# Editing a nanobody against a Roadblock/LC7 domain protein

Target, a Roadblock/LC7 domain-containing protein from Actinomycetota: MDRAEQALTELTEISSQVAAAVLFDKSGKVVASTLPAERAERLASSARALLEAAQEVRAGELTQLEGVSGEGSVFVVRDGDRVIAAVTGHEPTAGLVFYDLKSCLRRAAEEPKAKRRTAAKPMSKRAKSSGSS

Starting nanobody: QVQLVESGGGSVQAGGSLRLSCAASGVTEPIYSMGWFRQAPGKQREFVAAIKSSDGSTYYADSVKGRFTITRDNAKNTMYLQMDSLKPEDTAVYYCNAEFERSPDYAKVYWGQGTQVTVSS

The predicted pose of the binder on its target:
Amino acid sequence: MDRAEQALTELTEISSQVAAAVLFDKSGKVVASTLPAERAERLASSARALLEAAQEVRAGELTQLEGVSGEGSVFVVRDGDRVIAAVTGHEPTAGLVFYDLKSCLRRAAEEPKAKRRTAAKPMSKRAKSSGSS
Amino acid sequence: QVQLVESGGGSVQAGGSLRLSCAASGVTEPIYSMGWFRQAPGKQREFVAAIKSSDGSTYYADSVKGRFTITRDNAKNTMYLQMDSLKPEDTAVYYCNAEFERSPDYAKVYWGQGTQVTVSS
């Protein structure tokens, strides 16, 4: 499981309000998803369309978008080349959802901790008592 | 709580016209913009048109320019899409939206349930 897929899995385990999520790049290509491919592509396409429509009528760059429909809410966060979209039910806690999505984007971009060899540490600080006494 | 209801969809022969309406209710603050999207079977949802509240500026997808006209009645919080010279490729479910600005980089958008438009050859 790559880093992006792992981040999405953790998102849905941690956040009680996020039912599904998709991570895609600025070209619309799905990078990771909690959904089957066809549904992931539909969610990414819908989120992209929402961003484009809202962006069309304004000068500044949108980074956060909340879409509300009769079926629930969609949240979209853009950070550079990456975009995450998530679906929730009705009446979500928007601030918490945005916080969780931003955290997910950050985790998807981090290098896995296990890749570094971090063993070499500080034995140098202990005077060595390995000398006999 | 903002609600949007589309109406005016239906069936028409190619070359005909339809007029869609989108009524917004529960509006307690000014709407930043209103617009239309559509989704044909097997295709992705695409932008059709939008109108900005502050100055009435209109925006259109290239595929509908010159054939569709978006207007808004601010007194009724109702938006209209006049669709002329309709083609079979205009067949889709049409969704309206209303956008509210929360901050310069954060928008909240409400969607309607959609209305079907079918254009026969």
């Amino acid at each position: 499981m790559d880093r992006a897929e792992q981040a999405l899995t953790e998102l849905t385990e941690i956040s009680s309000q996020v039912a599904a999520a998709v991570l895609f790049d600025k070209s619309g290509k799905v990078v990771a998803s909690t959904l089957p491919a066809e549904r992931a592509e539909r969610l990414a396409s819908s989120a992209r369309a929402l961003l484009e429509a809202a962006q069309e009528v304004r000068a500044g760059e949108l980074t956060q978008l909340e879409g509300v429909s009769g079926e629930g809410s969609v949240f979209v966060v853009r950070d550079g080349d990456r975009v995450i979209a998530a679906v929730t039910g009705h009446e979500p806690t928007a601030g918490l959802v945005f916080y969780d999505l931003k955290s997910c984007l950050r985790r998807a971009a981090e290098e896995p901790k296990a890749k570094r060899r971090t063993a070499a540490k500080p034995m140098s600080k202990r005077a060595k008592s390995s000398g006999s006494s | 709580q903002v609600q949007l209801v589309e109406s005016g969809g239906g069936s028409v022969q190619a070359g005909g016209s339809l007029r869609l309406s989108c009524a917004a209710s529960g509006v307690t603050e000014p709407i930043y913009s209103m617009g239309w999207f559509r989704q044909a079977p097997g295709k992705q949802r695409e932008f059709v048109a939008a109108i900005k509240s502050s100055d009435g500026s209109t925006y259109y997808a290239d595929s509908v320019k010159g054939r569709f006209t978006i207007t808004r009645d601010n007194a009724k919080n109702t938006m209209y899409l006049q669709m002329d010279s309709l083609k079979p490729e205009d067949t889709a479910v049409y969704y309206c939206n209303a956008e509210f600005e929360r901050s310069p980089d954060y928008a909240k958008v409400y969607w309607g349930q959609g209305t079907q438009v079918t254009v026969s050859s």

The site on the target comprised a helix face from about Ser45 to Val57, a loop carrying Arg58 and Leu62, and a strand from Gln64 to Val68. The nanobody's CDR3 paired with that strand through backbone hydrogen bonds, while its framework, CDR1 and CDR2 met the helix.

All structures and binding effects described here were computed, not measured. Numbering is sequential along each chain and follows no antibody scheme. Residues belong to the nanobody unless assigned to the target.

## The helix end and the strand

Round 1 put arginine in place of Lys52 in CDR2 and came out level by the score with the parent sequence, the best design so far. Both residues hydrogen-bonded to the backbone of target Val57, so either long, positive donor seemed to serve.

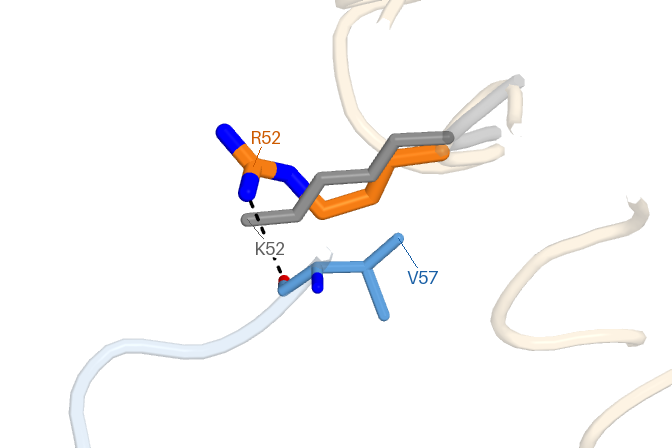
Arginine in place of Lys52 beside target Val57, with the old side chain gray, the new one orange and the target blue. In every panel, a dashed line is a polar contact in that particular model; a bond that most other predictions lack is treated as absent in the text.

Round 2, with phenylalanine in place of Ser33 in CDR1, was inferior by the score. The ring touched target Val57 as serine had, but Tyr32 and Tyr59 lost their contacts with that valine. The added bulk may have crowded them away.

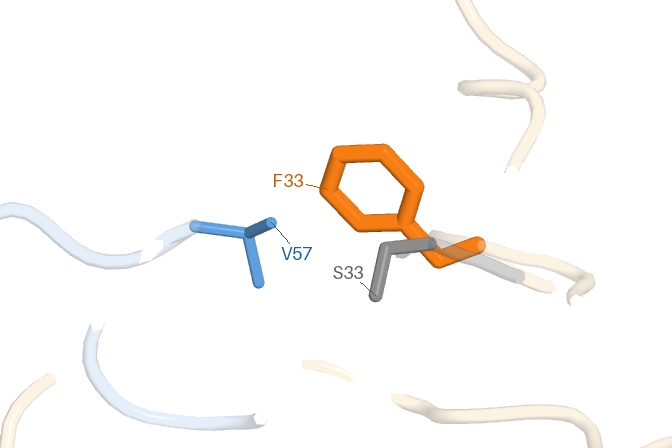
Phenylalanine in place of Ser33, beside target Val57.

In round 3, tyrosine in place of Lys108 in CDR3 proved inferior by the score. Tyrosine still lay against target Glu66 but could not form lysine's salt bridge to it. Either the missing charge or the stiffer ring could have been responsible.

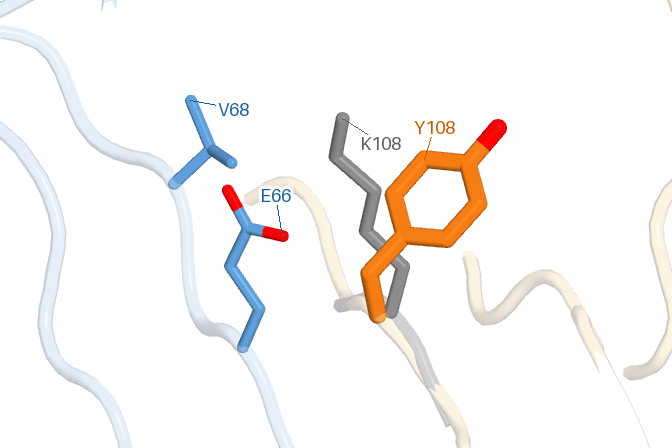
Tyrosine in place of Lys108, with target Glu66 and Val68.

Round 4 placed asparagine in place of Tyr32 in CDR1 and left the score about unchanged. The smaller residue only grazed target Val57 and Arg58, where the ring had rested, suggesting that this packing contributed little.

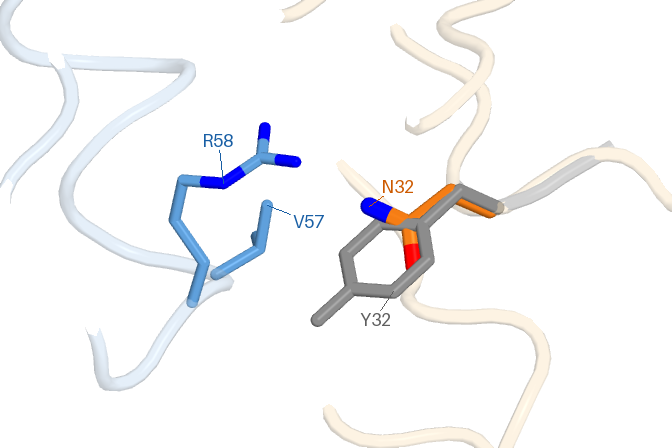
Asparagine in place of Tyr32, with target Val57 and Arg58.

## Around target Arg58 and along CDR3

With methionine in place of Glu99 in CDR3, round 5 was superior by the score and became the parent sequence. Glutamate had formed a salt bridge with target Arg58 while lying against target Ala54. Methionine packed against both, and Lys108 and Val109 gained contacts with target Val68 and Leu50, respectively. A flexible nonpolar chain probably suited this partly hydrophobic spot better than a carboxylate, which is costly to remove from water.

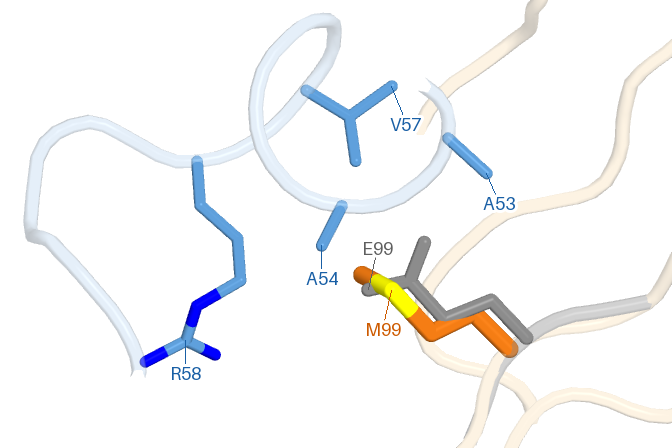
Methionine in place of Glu99, with target Ala53, Ala54, Val57 and Arg58.

Round 6 combined proline in place of Ser33 with glutamine in place of Glu101 in CDR3, and the score held steady. Compact proline stayed against target Val57, although Tyr32 and Tyr59 lost contact there. Glutamine exchanged Glu101's salt bridge to target Arg58 for contact with target Leu62. Neither edit was kept.

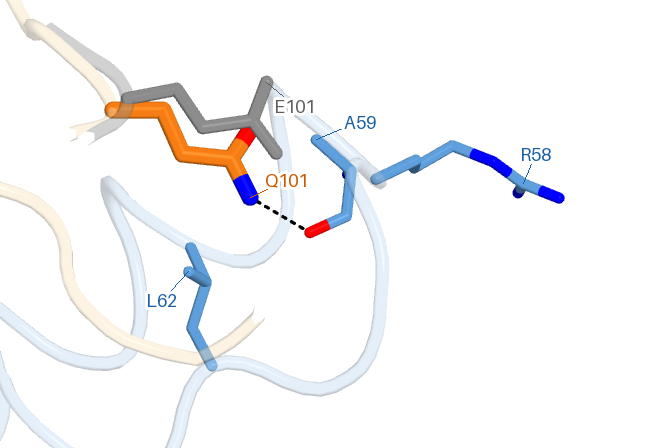
Glutamine in place of Glu101, with target Arg58, Ala59 and Leu62.

Round 7 combined leucine in place of Ser33 with proline in place of Asp105 in CDR3, and was far inferior by the score. Leucine still met target Val57. Proline kept backbone pairing with target Thr63 and Gln64 but lacked aspartate's additional hydrogen bond to the threonine, and Met99 and Pro104 lost contact with target Arg58. Crowding in CDR1 and a stiffened CDR3 were both plausible causes.

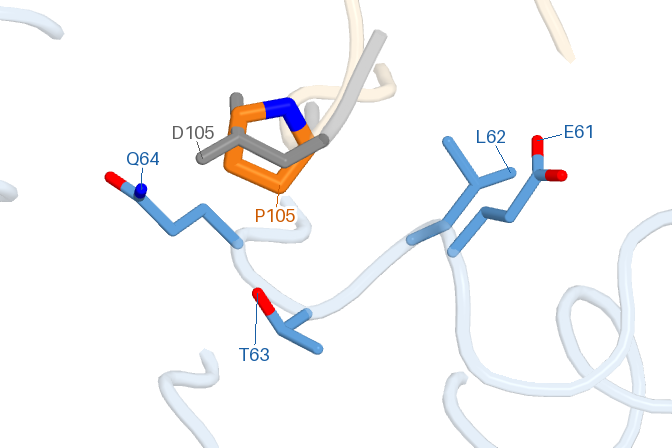
Proline in place of Asp105, with target Leu62, Thr63 and Gln64.

Round 8 repeated arginine in place of Lys52, now alongside Met99, and tied with the parent sequence by the score. Lysine only brushed target Val57 in this background, whereas arginine hydrogen-bonded to its backbone. Met99 lost contact with target Arg58, perhaps offsetting the gain, and lysine stayed.

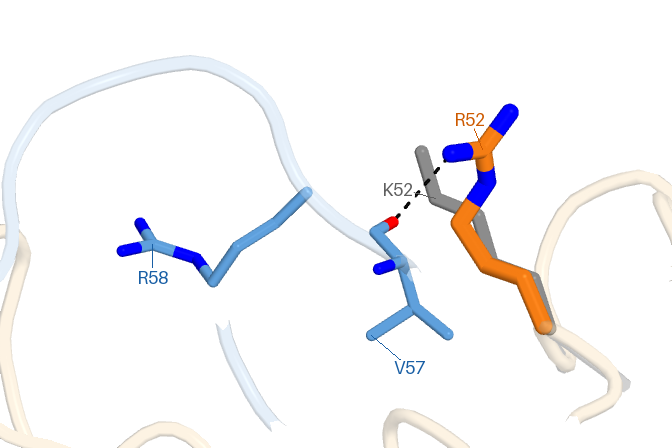
Arginine in place of Lys52, with target Val57 and Arg58.

Isoleucine in place of Tyr59 in CDR2, together with alanine in place of Val109 in CDR3, made round 9 inferior by the score. Isoleucine scarcely reached target Val57, on which tyrosine had rested. Alanine preserved the strand pairing but fell short of target Leu50. Both edits thinned the packing against the helix, so the loss could not be assigned to either.

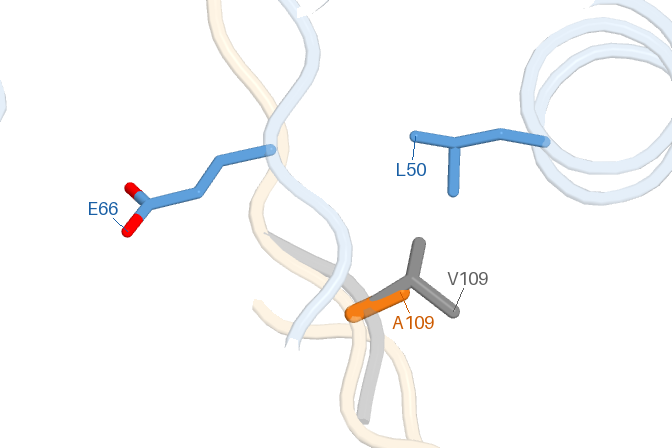
Alanine in place of Val109, with target Leu50 and Glu66.

## The loop at target Leu62

Round 10 brought aspartate in place of Glu101 and serine in place of Ala107, both in CDR3, with little change in the score. Aspartate maintained the salt bridge to target Arg58. Serine retained the strand pairing and traded contact with target Leu62 for a hydrogen bond to that arginine, apparently an even exchange. Neither was carried forward.

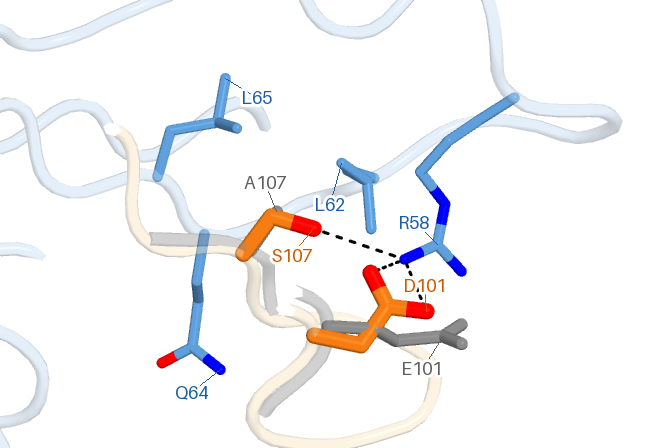
Serine in place of Ala107 and aspartate in place of Glu101, with target Arg58, Leu62 and Gln64.

Round 11 brought isoleucine in place of Glu29 in CDR1 and methionine in place of Glu101. The pair was superior by the score, and both entered the parent sequence. Position 29 had no lasting target contact before or after. Methionine gave up the salt bridge to target Arg58 and settled against target Leu62, while Tyr32 reached target Ala59 and Met99 reached target Ala53. Nonpolar packing was a plausible explanation, but neither edit was tested alone.

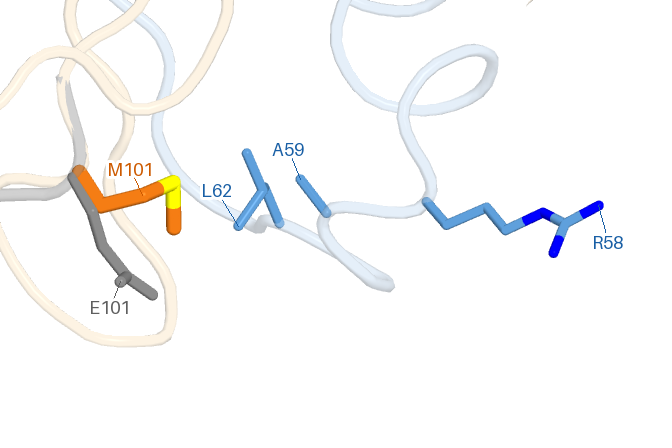
Methionine in place of Glu101, with target Arg58, Ala59 and Leu62.

In round 12, glycine in place of Met101 and asparagine in place of Asp105 gave a design inferior by the score. Glycine made a backbone hydrogen bond to target Arg58 but had no side chain to cover target Leu62. Asparagine kept the backbone pairing and lost the additional bond to target Thr63. Either loss, or glycine's flexibility, might have mattered.

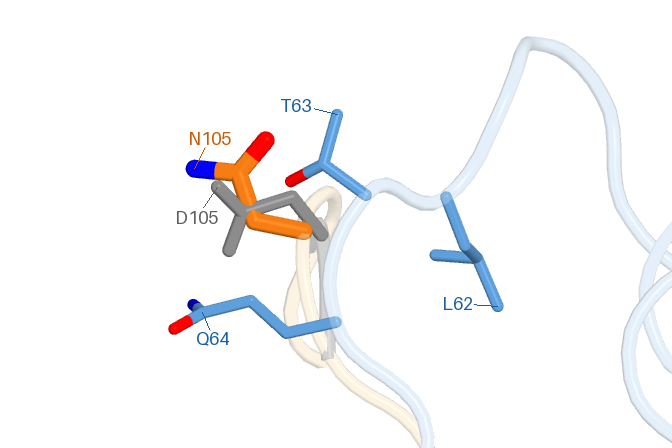
Asparagine in place of Asp105, with target Leu62, Thr63 and Gln64.

Round 13, with isoleucine in place of Met101, matched the parent sequence by the score. Isoleucine also rested on target Leu62, suggesting that this spot accepted nonpolar chains of different shapes. Methionine was retained.

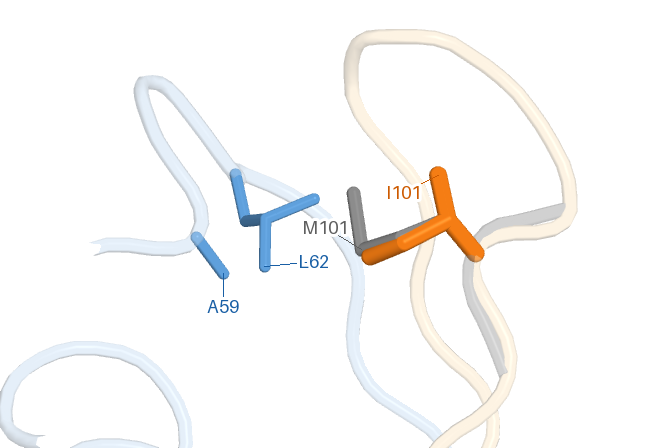
Isoleucine in place of Met101, with target Ala59 and Leu62.

## The strand's flanks and target Val57

Serine in place of Tyr110 in CDR3 made no clear difference to the score in round 14. Most of the contact with target Val68 disappeared, as did Lys108's salt bridge to target Glu66. The ring seemed dispensable, and a lost salt bridge alone now looked insufficient to explain round 3.

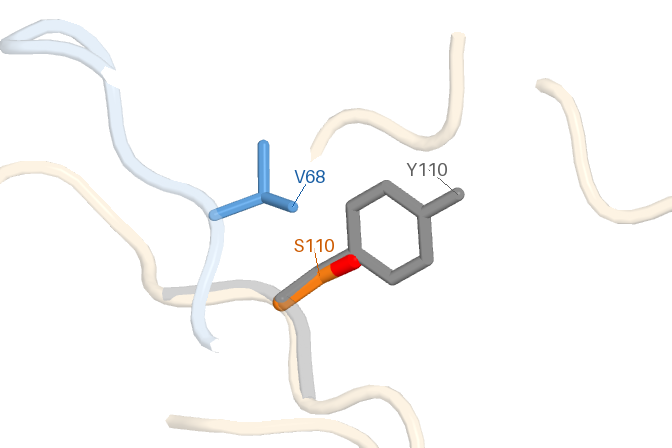
Serine in place of Tyr110, beside target Val68.

Round 15 paired isoleucine in place of Ser33 with phenylalanine in place of Tyr110, and by the score it was far inferior. The positions kept their respective contacts with target Val57 and Val68, but Tyr32 left target Val57 and Trp111 left target Ala49. Given rounds 2 and 14, bulk at position 33 was the likelier cause, though it was not isolated here.

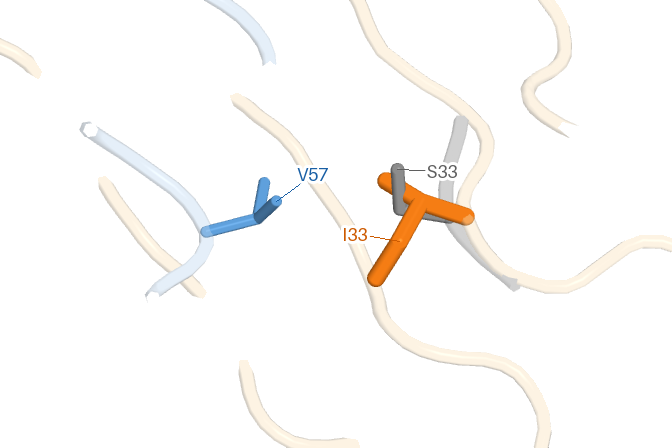
Isoleucine in place of Ser33, beside target Val57.

Round 16 paired valine in place of Ser54 in CDR2 with asparagine in place of Asp105, and by the score it was comparable to the parent sequence. Neither residue at position 54 engaged the target steadily. Asparagine again kept only the backbone pairing, and its tolerance here pointed toward glycine as the problem in round 12.

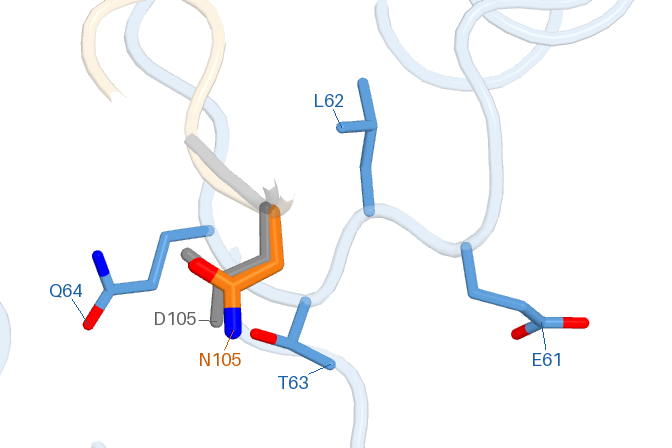
Asparagine in place of Asp105, with target Glu61, Leu62, Thr63 and Gln64.

Round 17 put serine in place of Tyr106 in CDR3, and the score hardly moved. Serine lost tyrosine's contact with target Phe98 and hydrogen bond to target Glu66, and Lys108's salt bridge also went. It stayed against target Gln64 and gained a bond to that residue's backbone. The contacts did not clearly explain the tolerance.

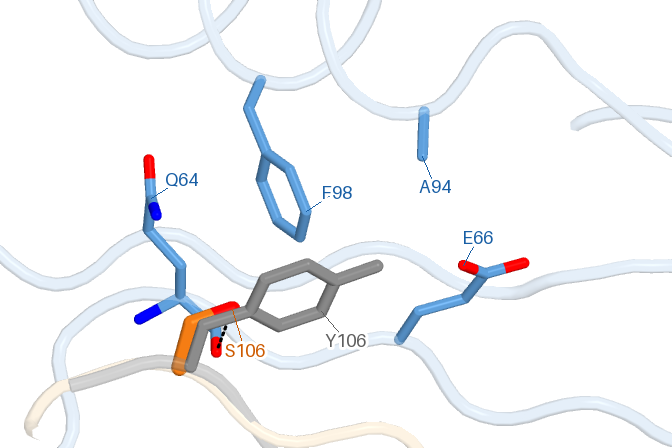
Serine in place of Tyr106, with target Gln64, Glu66, Ala94 and Phe98.

## The whole interface

The best design came from round 11, carrying isoleucine in place of Glu29 and methionine in place of both Glu99 and Glu101. It was far superior to the start by the score, and its interface was predicted with confidence.

Final nanobody: QVQLVESGGGSVQAGGSLRLSCAASGVTIPIYSMGWFRQAPGKQREFVAAIKSSDGSTYYADSVKGRFTITRDNAKNTMYLQMDSLKPEDTAVYYCNAMFMRSPDYAKVYWGQGTQVTVSS

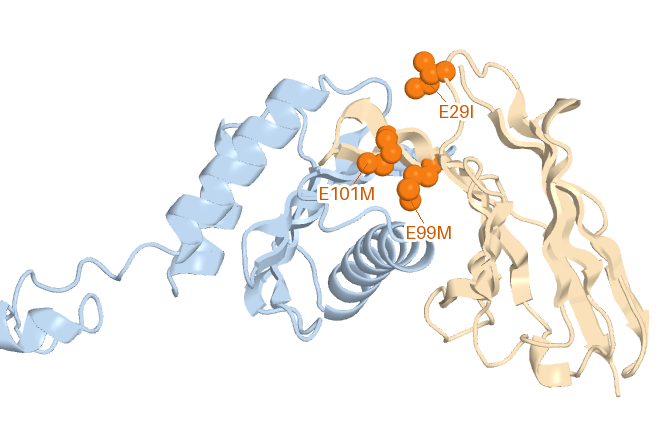
The final complex, with the target pale blue, the nanobody pale orange and side chains that differ from the start as orange spheres.

The predictions favored a binder that paired its backbone with the target strand through Asp105, Ala107, Val109 and Trp111, and covered the helix with Phe37, Phe47 and Tyr59. They preferred methionine to glutamate at position 99, against target Ala53, Ala54 and Val57. Less certainly, they favored methionine or isoleucine at 101, against target Leu62, both tested only alongside Ile29. Salt bridges to target Arg58 were not required.

Position 33 fared best when small, and lysine was preferred to tyrosine at 108, while positions 32, 52, 106 and 110 each tolerated a replacement. The predictions argued against bulky side chains at 33 and, from paired edits only, against glycine at 101, proline at 105, and shrinking Tyr59 and Val109 together.